Researcher: Which surface does this nanobody cover?

Modeller: A largely hydrophobic patch of strand and helix, edged with acidic residues, on a Curtobacterium SseB N-terminal domain-containing protein. Every structure and effect described here comes from computational prediction, not measurement.

Researcher: The target is: MTDQNALETLRDRPVHTDADVLALVRALLLPVVRRQCWLLFLGEDAVPVQVLVPIDDLPAAPEPDGVAQFAQAMGEIVPDVGATQVIVAWERPGSSAPRDRDRAWAEAVTVAFARAAVPLRAQVLVSDDGVALLPALGAVAA

The starting nanobody, numbered sequentially, is: EVQLVESGGGLVQAGGSLRLSCVASGITRPISFMAWYRQPPGNERDWVATIISDATYYADSVKGRFTVSRDNAKNTLYLQMNSLEPEDTATYYCWDFPYNIWGQGTLVTVSS

Backbone model:
């Protein structure tokens, strides 16, 4: 058995734990290039769906009406891609130390997705330091 | 400043076709997350179709009849509407998520 066989099964590996989420995001999104928001989807048995979606040019502060509309759009799309969960990854240069912008966006998405019943698995910060869960960073960092 | 301008609406007989355009000015990136919505007279706005990166998604009521496409060189999103029904009568709007802006809309009237 070679490392190539292990690498070939990585993309089909179920994502059950937070560590699995971070490993998936690290494999797909590093190294950091620019500020972007990424949508990743998990399907049946938490296996990644072959859809990876970048969103550029988000404003510095989330606008409540816009994030609510985005959440409604996601509620319509998630079933169509064959997904049962969505991961939102926030890529930006710099350290993993949370900033006001990171926290504000993560909070807005959390609230809006909950109100729209969008199955949010996790939000991940992708920085020059690697990947980290945003809920784990929000309360104490800054 | 980013602006969205829809065009291509009009009066068409049932069974006919129309192509709508949404020109996005002031965007310097490829279209990554845009959608079409419609508001029938006296009703709430309904989702029609979304494009995310290279993938398109459609409401059940329009699947197989409507197609979204884009031209990044022109910063334009298209909605091709075929086999139109009177129930498709509405003002059609495009929406850009990153900027959270809406166009002014273009009216489509489908006569029986």
């Amino acid at each position: 058995m070679t490392d190539q066989n292990a690498l070939e099964t990585l993309r089909d590996r179920p994502v059950h734990t937070d560590a699995d989420v971070l490993a998936l995001v690290r494999a797909l999104l590093l190294p950091v290039v620019r500020r972007q928001c990424w949508l990743l989807f998990l399907g049946e048995d938490a296996v990644p769906v072959q859809v990876l979606v970048p969103i550029d040019d988000l404003p510095a502060a989330p606008e409540p009406d816009g994030v609510a509309q985005f959440a409604q759009a996601m509620g319509e799309i998630v079933p169509d891609v064959g997904a049962t969960q969505v991961i939102v990854a926030w890529e930006r240069p710099g350290s993993s130390a949370p900033r006001d912008r990171d926290r504000a966006w993560a909070e807005a998405v959390t609230v809006a997705f909950a109100r729209a019943a969008v199955p949010l698995r996790a939000q991940v910060l992708v920085s020059d330091d690697g990947v980290a869960l945003l809920p784990a960073l929000g309360a104490v960092a800054a | 400043e980013v602006q969205l301008v829809e065009s291509g609406g009009g009066l068409v007989q049932a069974g006919g076709s129309l192509r709508l355009s949404c020109v996005a000015s002031g965007i310097t990136r490829p279209i990554s997350f845009m959608a079409w919505y419609r508001q029938p007279p006296g009703n709430e706005r309904d989702w029609v179709a979304t494009i995310i990166s290279d993938a398109t998604y459609y409401a059940d009521s329009v699947k197989g009849r409507f197609t979204v496409s884009r031209d990044n060189a022109k910063n334009t999103l298209y909605l091709q509407m075929n086999s139109l029904e009177p129930e498709d009568t509405a003002t059609y709007y495009c929406w850009d998520f990153p900027y959270n802006i809406w166009g002014q809309g273009t009216l489509v009237t489908v006569s029986s």

Are binder mutations R to P at position 29 and S to R at 32 deleterious? In CDR1, R29 touches target D56 and salt-bridges D57, while S32 grazes target P54, I55 and D56.

Modeller: Yes, severely, in the prediction. No reliable pose emerges, possibly because the salt bridge is lost.

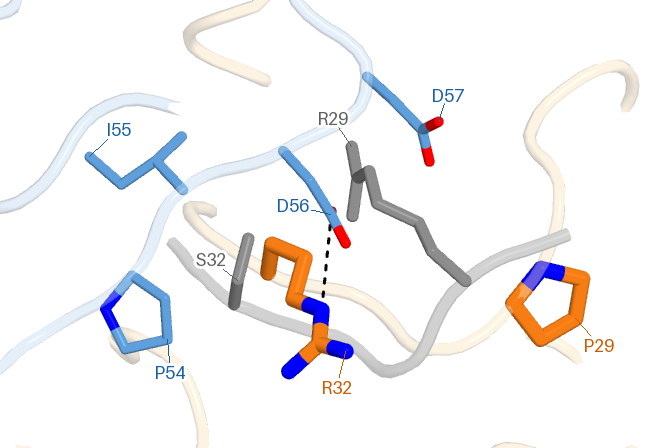
Binder positions 29 (R to P) and 32 (S to R) near target D56 and D57, with old side chains gray, new ones orange and target residues blue. In every panel, a dashed line is a polar contact in that particular model; the text goes by what most predictions agree on, which may be fewer bonds.

Researcher: Would F to Y at 33 and Y to W at 99 help or hurt? F33 contacts target I55, F70, A73 and M74; Y99, in CDR3, hydrogen-bonds to target D57.

Modeller: They hurt predicted binding badly, leaving the placement uncertain. Burying a hydroxyl among hydrophobic residues may be costly.

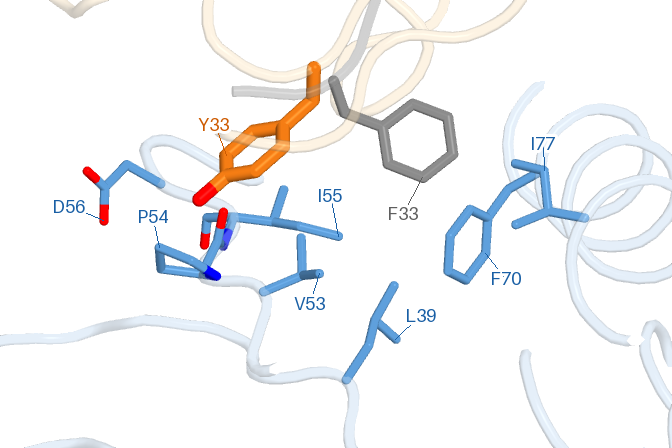
F to Y at 33, overlaid on the earlier pose near target I55 and F70.

Researcher: Which way does binding move with Y to H at 58, W to N at 95 and N to Q at 100? In CDR2, Y58 grazes target D80. In CDR3, W95 covers target Q69, F70 and A73, and N100 hydrogen-bonds to target E63.

Modeller: Sharply downward, as modelled, with no dependable pose. Losing tryptophan's broad cover of the helix is a plausible cause.

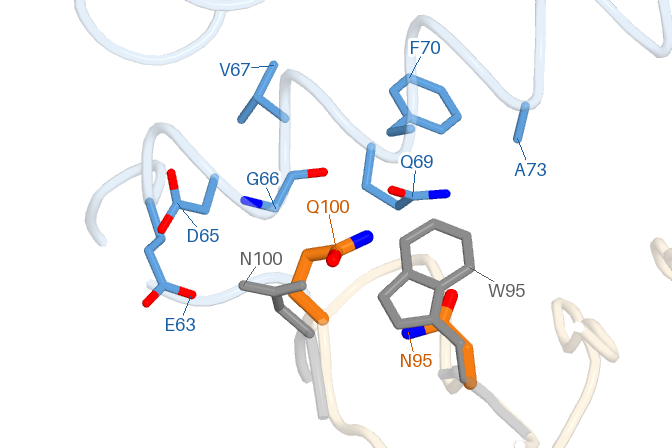
W to N at 95 and N to Q at 100, overlaid on the earlier pose near target E63, Q69 and F70.

Researcher: Are R to S at 29 and F to L at 97 deleterious? R29 pairs with target D57; F97, in CDR3, rests against target I55, L58 and F70.

Modeller: Yes, predicted binding is far worse and the pose unresolved. Either lost charge or reduced packing could be responsible.

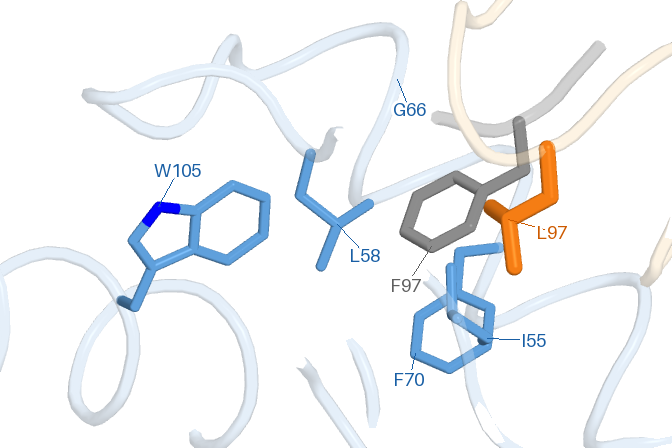
F to L at 97 near target I55, L58 and F70.

Researcher: Would R to S at 29, P to S at 98 and N to D at 100 help or hurt? R29 and P98 contact target D57; N100 meets target E63 and G66.

Modeller: They are predicted to hurt greatly, with no convincing pose. A more negative binder probably suits this acidic edge poorly.

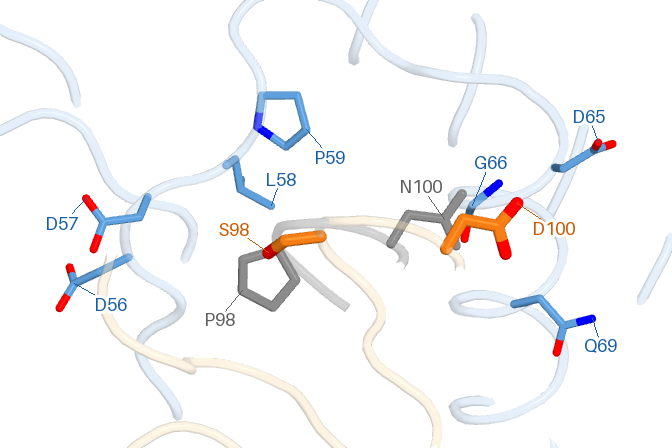
P to S at 98 and N to D at 100 near target D57 and G66.

Researcher: Where does binding move with A to N at 55 and Y to F at 57, in CDR2? A55 has no stable contact; Y57 leans on target I77 and V81.

Modeller: Upward in the prediction, making this mutant the best design so far. N55 reaches target V53 and F57 keeps both partners, while packing shifts elsewhere. The added contact may help, as may a less polar ring on hydrophobic residues.

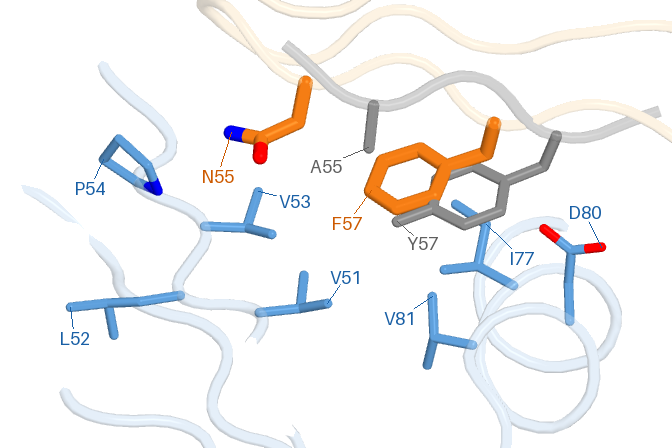
A to N at 55 and Y to F at 57 near target V53, I77 and V81.

Researcher: On that design, are I to L at 31, S to N at 32 and P to Q at 98 deleterious? I31 lacks a steady partner, S32 grazes target D56 and D57, and P98 brushes target D57 and P59.

Modeller: No, they are predicted to be advantageous, and all carry forward. Q98 hydrogen-bonds to the backbone of target D57, which may contribute, while L31 and N32 touch little or nothing.

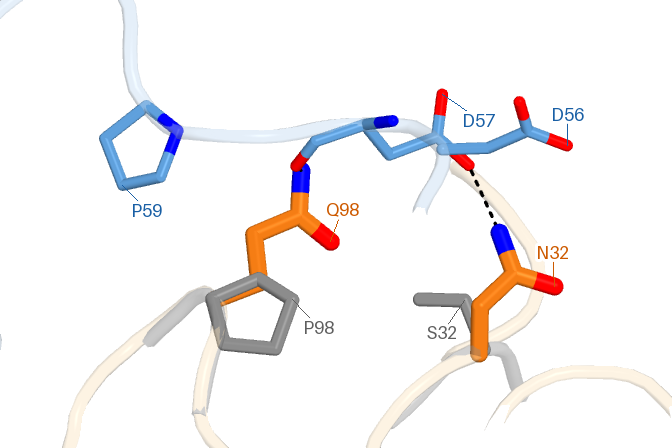
S to N at 32 and P to Q at 98 near target D56, D57 and P59.

Researcher: Would T to D at 50 and S to N at 53 help or hurt? In CDR2, T50 contacts target I77, and S53 hydrogen-bonds to the backbone of target P54.

Modeller: They hurt modelled binding heavily, and no clear pose forms. A carboxylate against isoleucine is probably unfavorable.

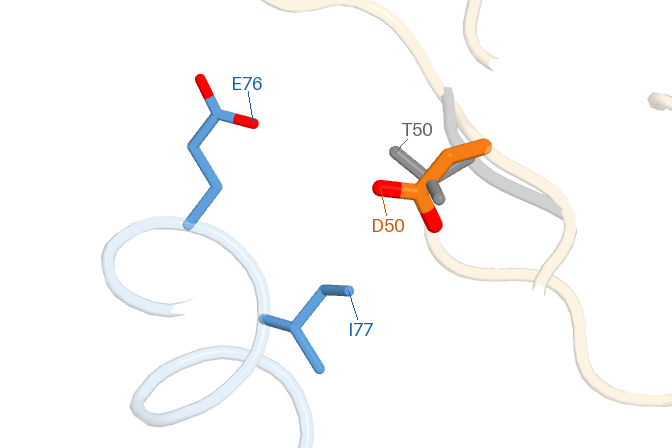
T to D at 50, overlaid on the earlier pose near target E76 and I77.

Researcher: Which direction does binding take with F to M at 33, F to K at 97 and N to H at 100? F33 occupies its hydrophobic patch, F97 now contacts target L58, F70 and W105, and N100 touches target G66.

Modeller: Steeply downward, by prediction, without a trustworthy pose. Burying lysine's charge is one likely problem.

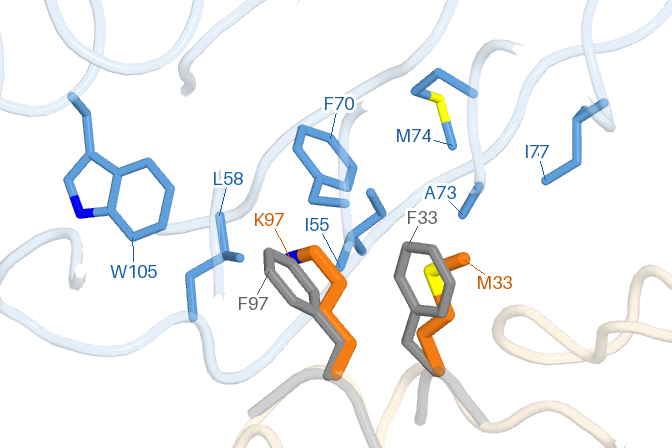
F to M at 33 and F to K at 97, overlaid on the earlier pose near target I55, F70 and W105.

Researcher: Are R to D at 29 and F to Y at 97 deleterious? R29 salt-bridges target D57, and F97 has those same partners.

Modeller: Yes, strongly so in the prediction. D29 makes no lasting contact, Y97 loses target W105, and binder N55 and Q98 lose contacts too. Charge repulsion and an awkward hydroxyl could both matter.

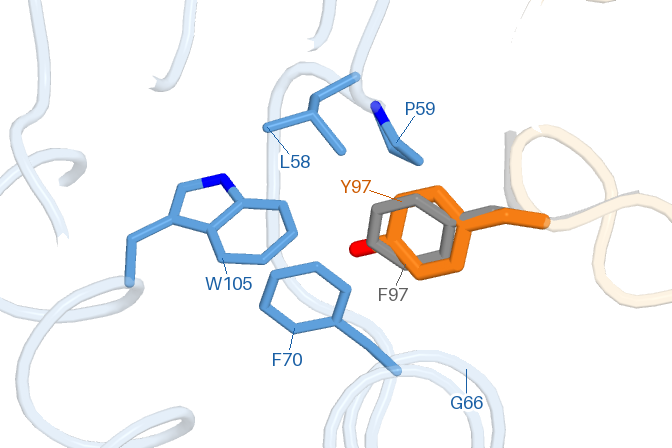
F to Y at 97 near target L58, F70 and W105.

Researcher: Would N to K at 32, F to Y at 57 and N to R at 100 help or hurt? N32 grazes target D56, F57 contacts target I77 and V81, and N100 meets target G66.

Modeller: They hurt computed binding severely, leaving no settled pose. Tyrosine was tolerated at 57 earlier, so the long cationic side chains may fit poorly despite nearby acids.

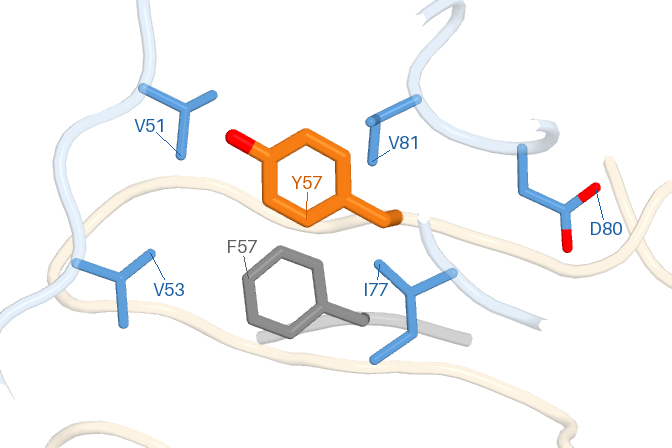
F to Y at 57 near target I77 and V81.

Researcher: Which way does binding go with N to E at 32, F to H at 33 and F to S at 97? N32 lies by target D56, and both phenylalanines contact target F70.

Modeller: Far downward, as predicted. The pose changes: H33 grazes target A136 and S97 makes a backbone hydrogen bond with target L120. The phenylalanines probably anchor the original placement.

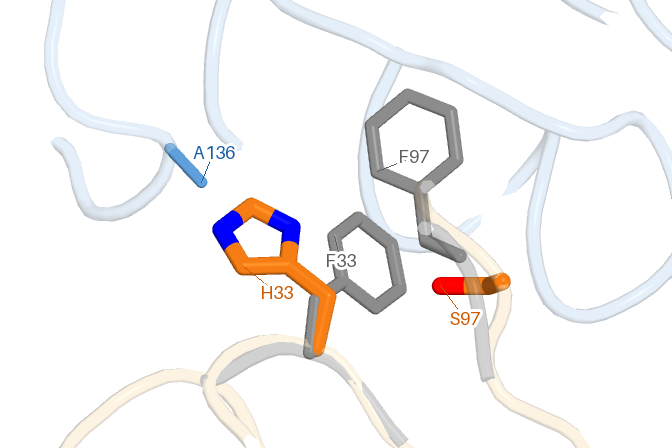
F to H at 33 and F to S at 97, with the old binder overlaid on the new pose near target A136.

Researcher: Are F to L at 33 and I to E at 52 deleterious? F33 contacts target I55, F70, A73 and M74; I52 touches target V53.

Modeller: Yes, predicted binding falls sharply and the pose is uncertain. Smaller packing surface or charge in a nonpolar site could explain it.

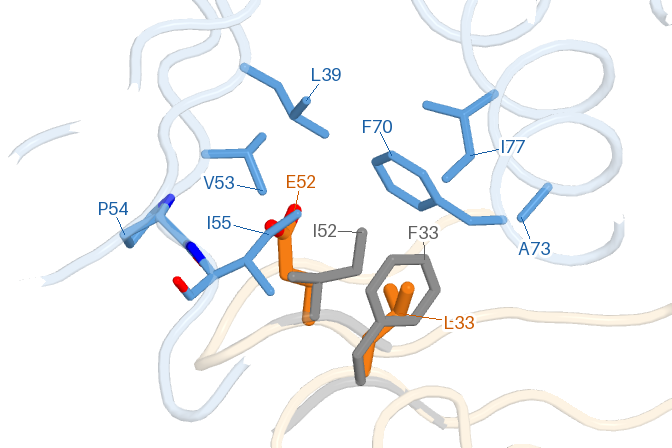
F to L at 33 and I to E at 52, overlaid on the earlier pose near target V53, I55 and F70.

Researcher: Would I to A at 52 and Q to S at 98 help or hurt? I52 rests on target V53, and Q98 bonds to the backbone of target D57.

Modeller: They help predicted binding, and both are kept. Each new residue only grazes the target, but binder R29 now bonds to that backbone and contacts target P59, while binder P30 meets target D57. Smaller side chains may let CDR1 settle closer.

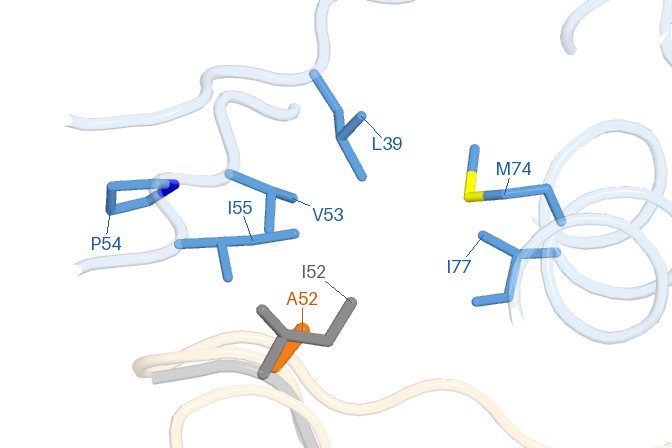
I to A at 52 near target V53 and I55.

Researcher: Where does binding move with N to Y at 32 and F to K at 57? N32 now contacts target I55; F57 covers target V51, I77 and V81.

Modeller: Strongly downward in the prediction, with no reliable placement. Crowding at 32 or charge at 57 may be responsible.

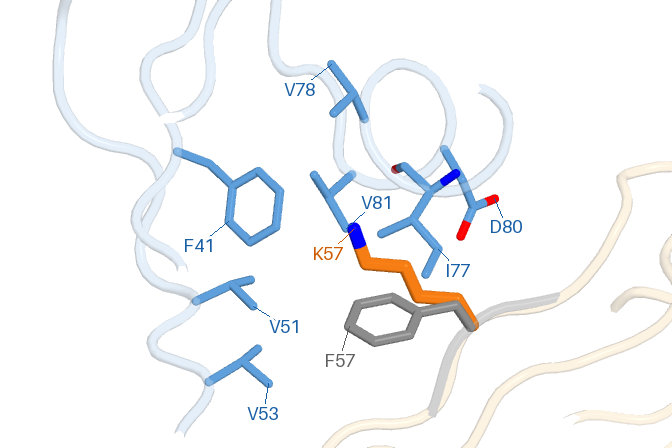
F to K at 57, overlaid on the earlier pose near target V51, I77 and V81.

Researcher: Which design is best overall?

Modeller: The one carrying L31, N32, A52, N55, F57 and S98, predicted to bind far better than the start: EVQLVESGGGLVQAGGSLRLSCVASGITRPLNFMAWYRQPPGNERDWVATIASDNTFYADSVKGRFTVSRDNAKNTLYLQMNSLEPEDTATYYCWDFSYNIWGQGTLVTVSS

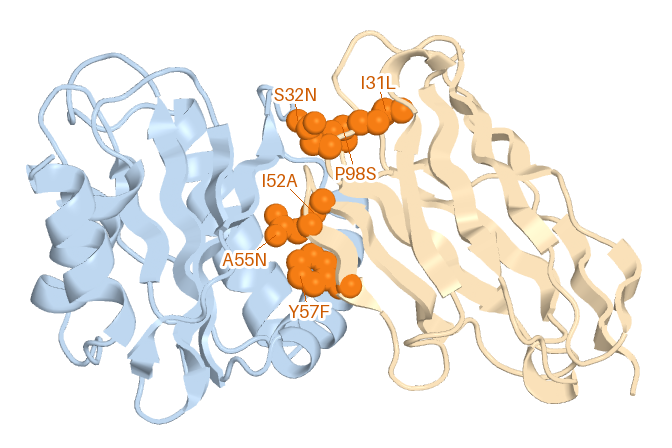
The final complex, with target pale blue, binder pale orange and changed side chains as orange spheres.

Researcher: What does this target want from a binder?

Modeller: The predictions favor an aromatic core: binder F33, W95 and F97 around target F70, and binder F57 against target V51, I77 and V81. At the rim they favor polar partners: binder R29 and N55 bonding to target backbone, N100 to target E63, and the unvaried framework residues Y37 and K63 to target Q69 and D80. Small residues suit binder positions 52 and 98 together.

They disfavor charged or polar replacements in the core, removing binder R29, and large or charged residues at 32. Every mutant combines mutations, so each single-position preference remains an inference.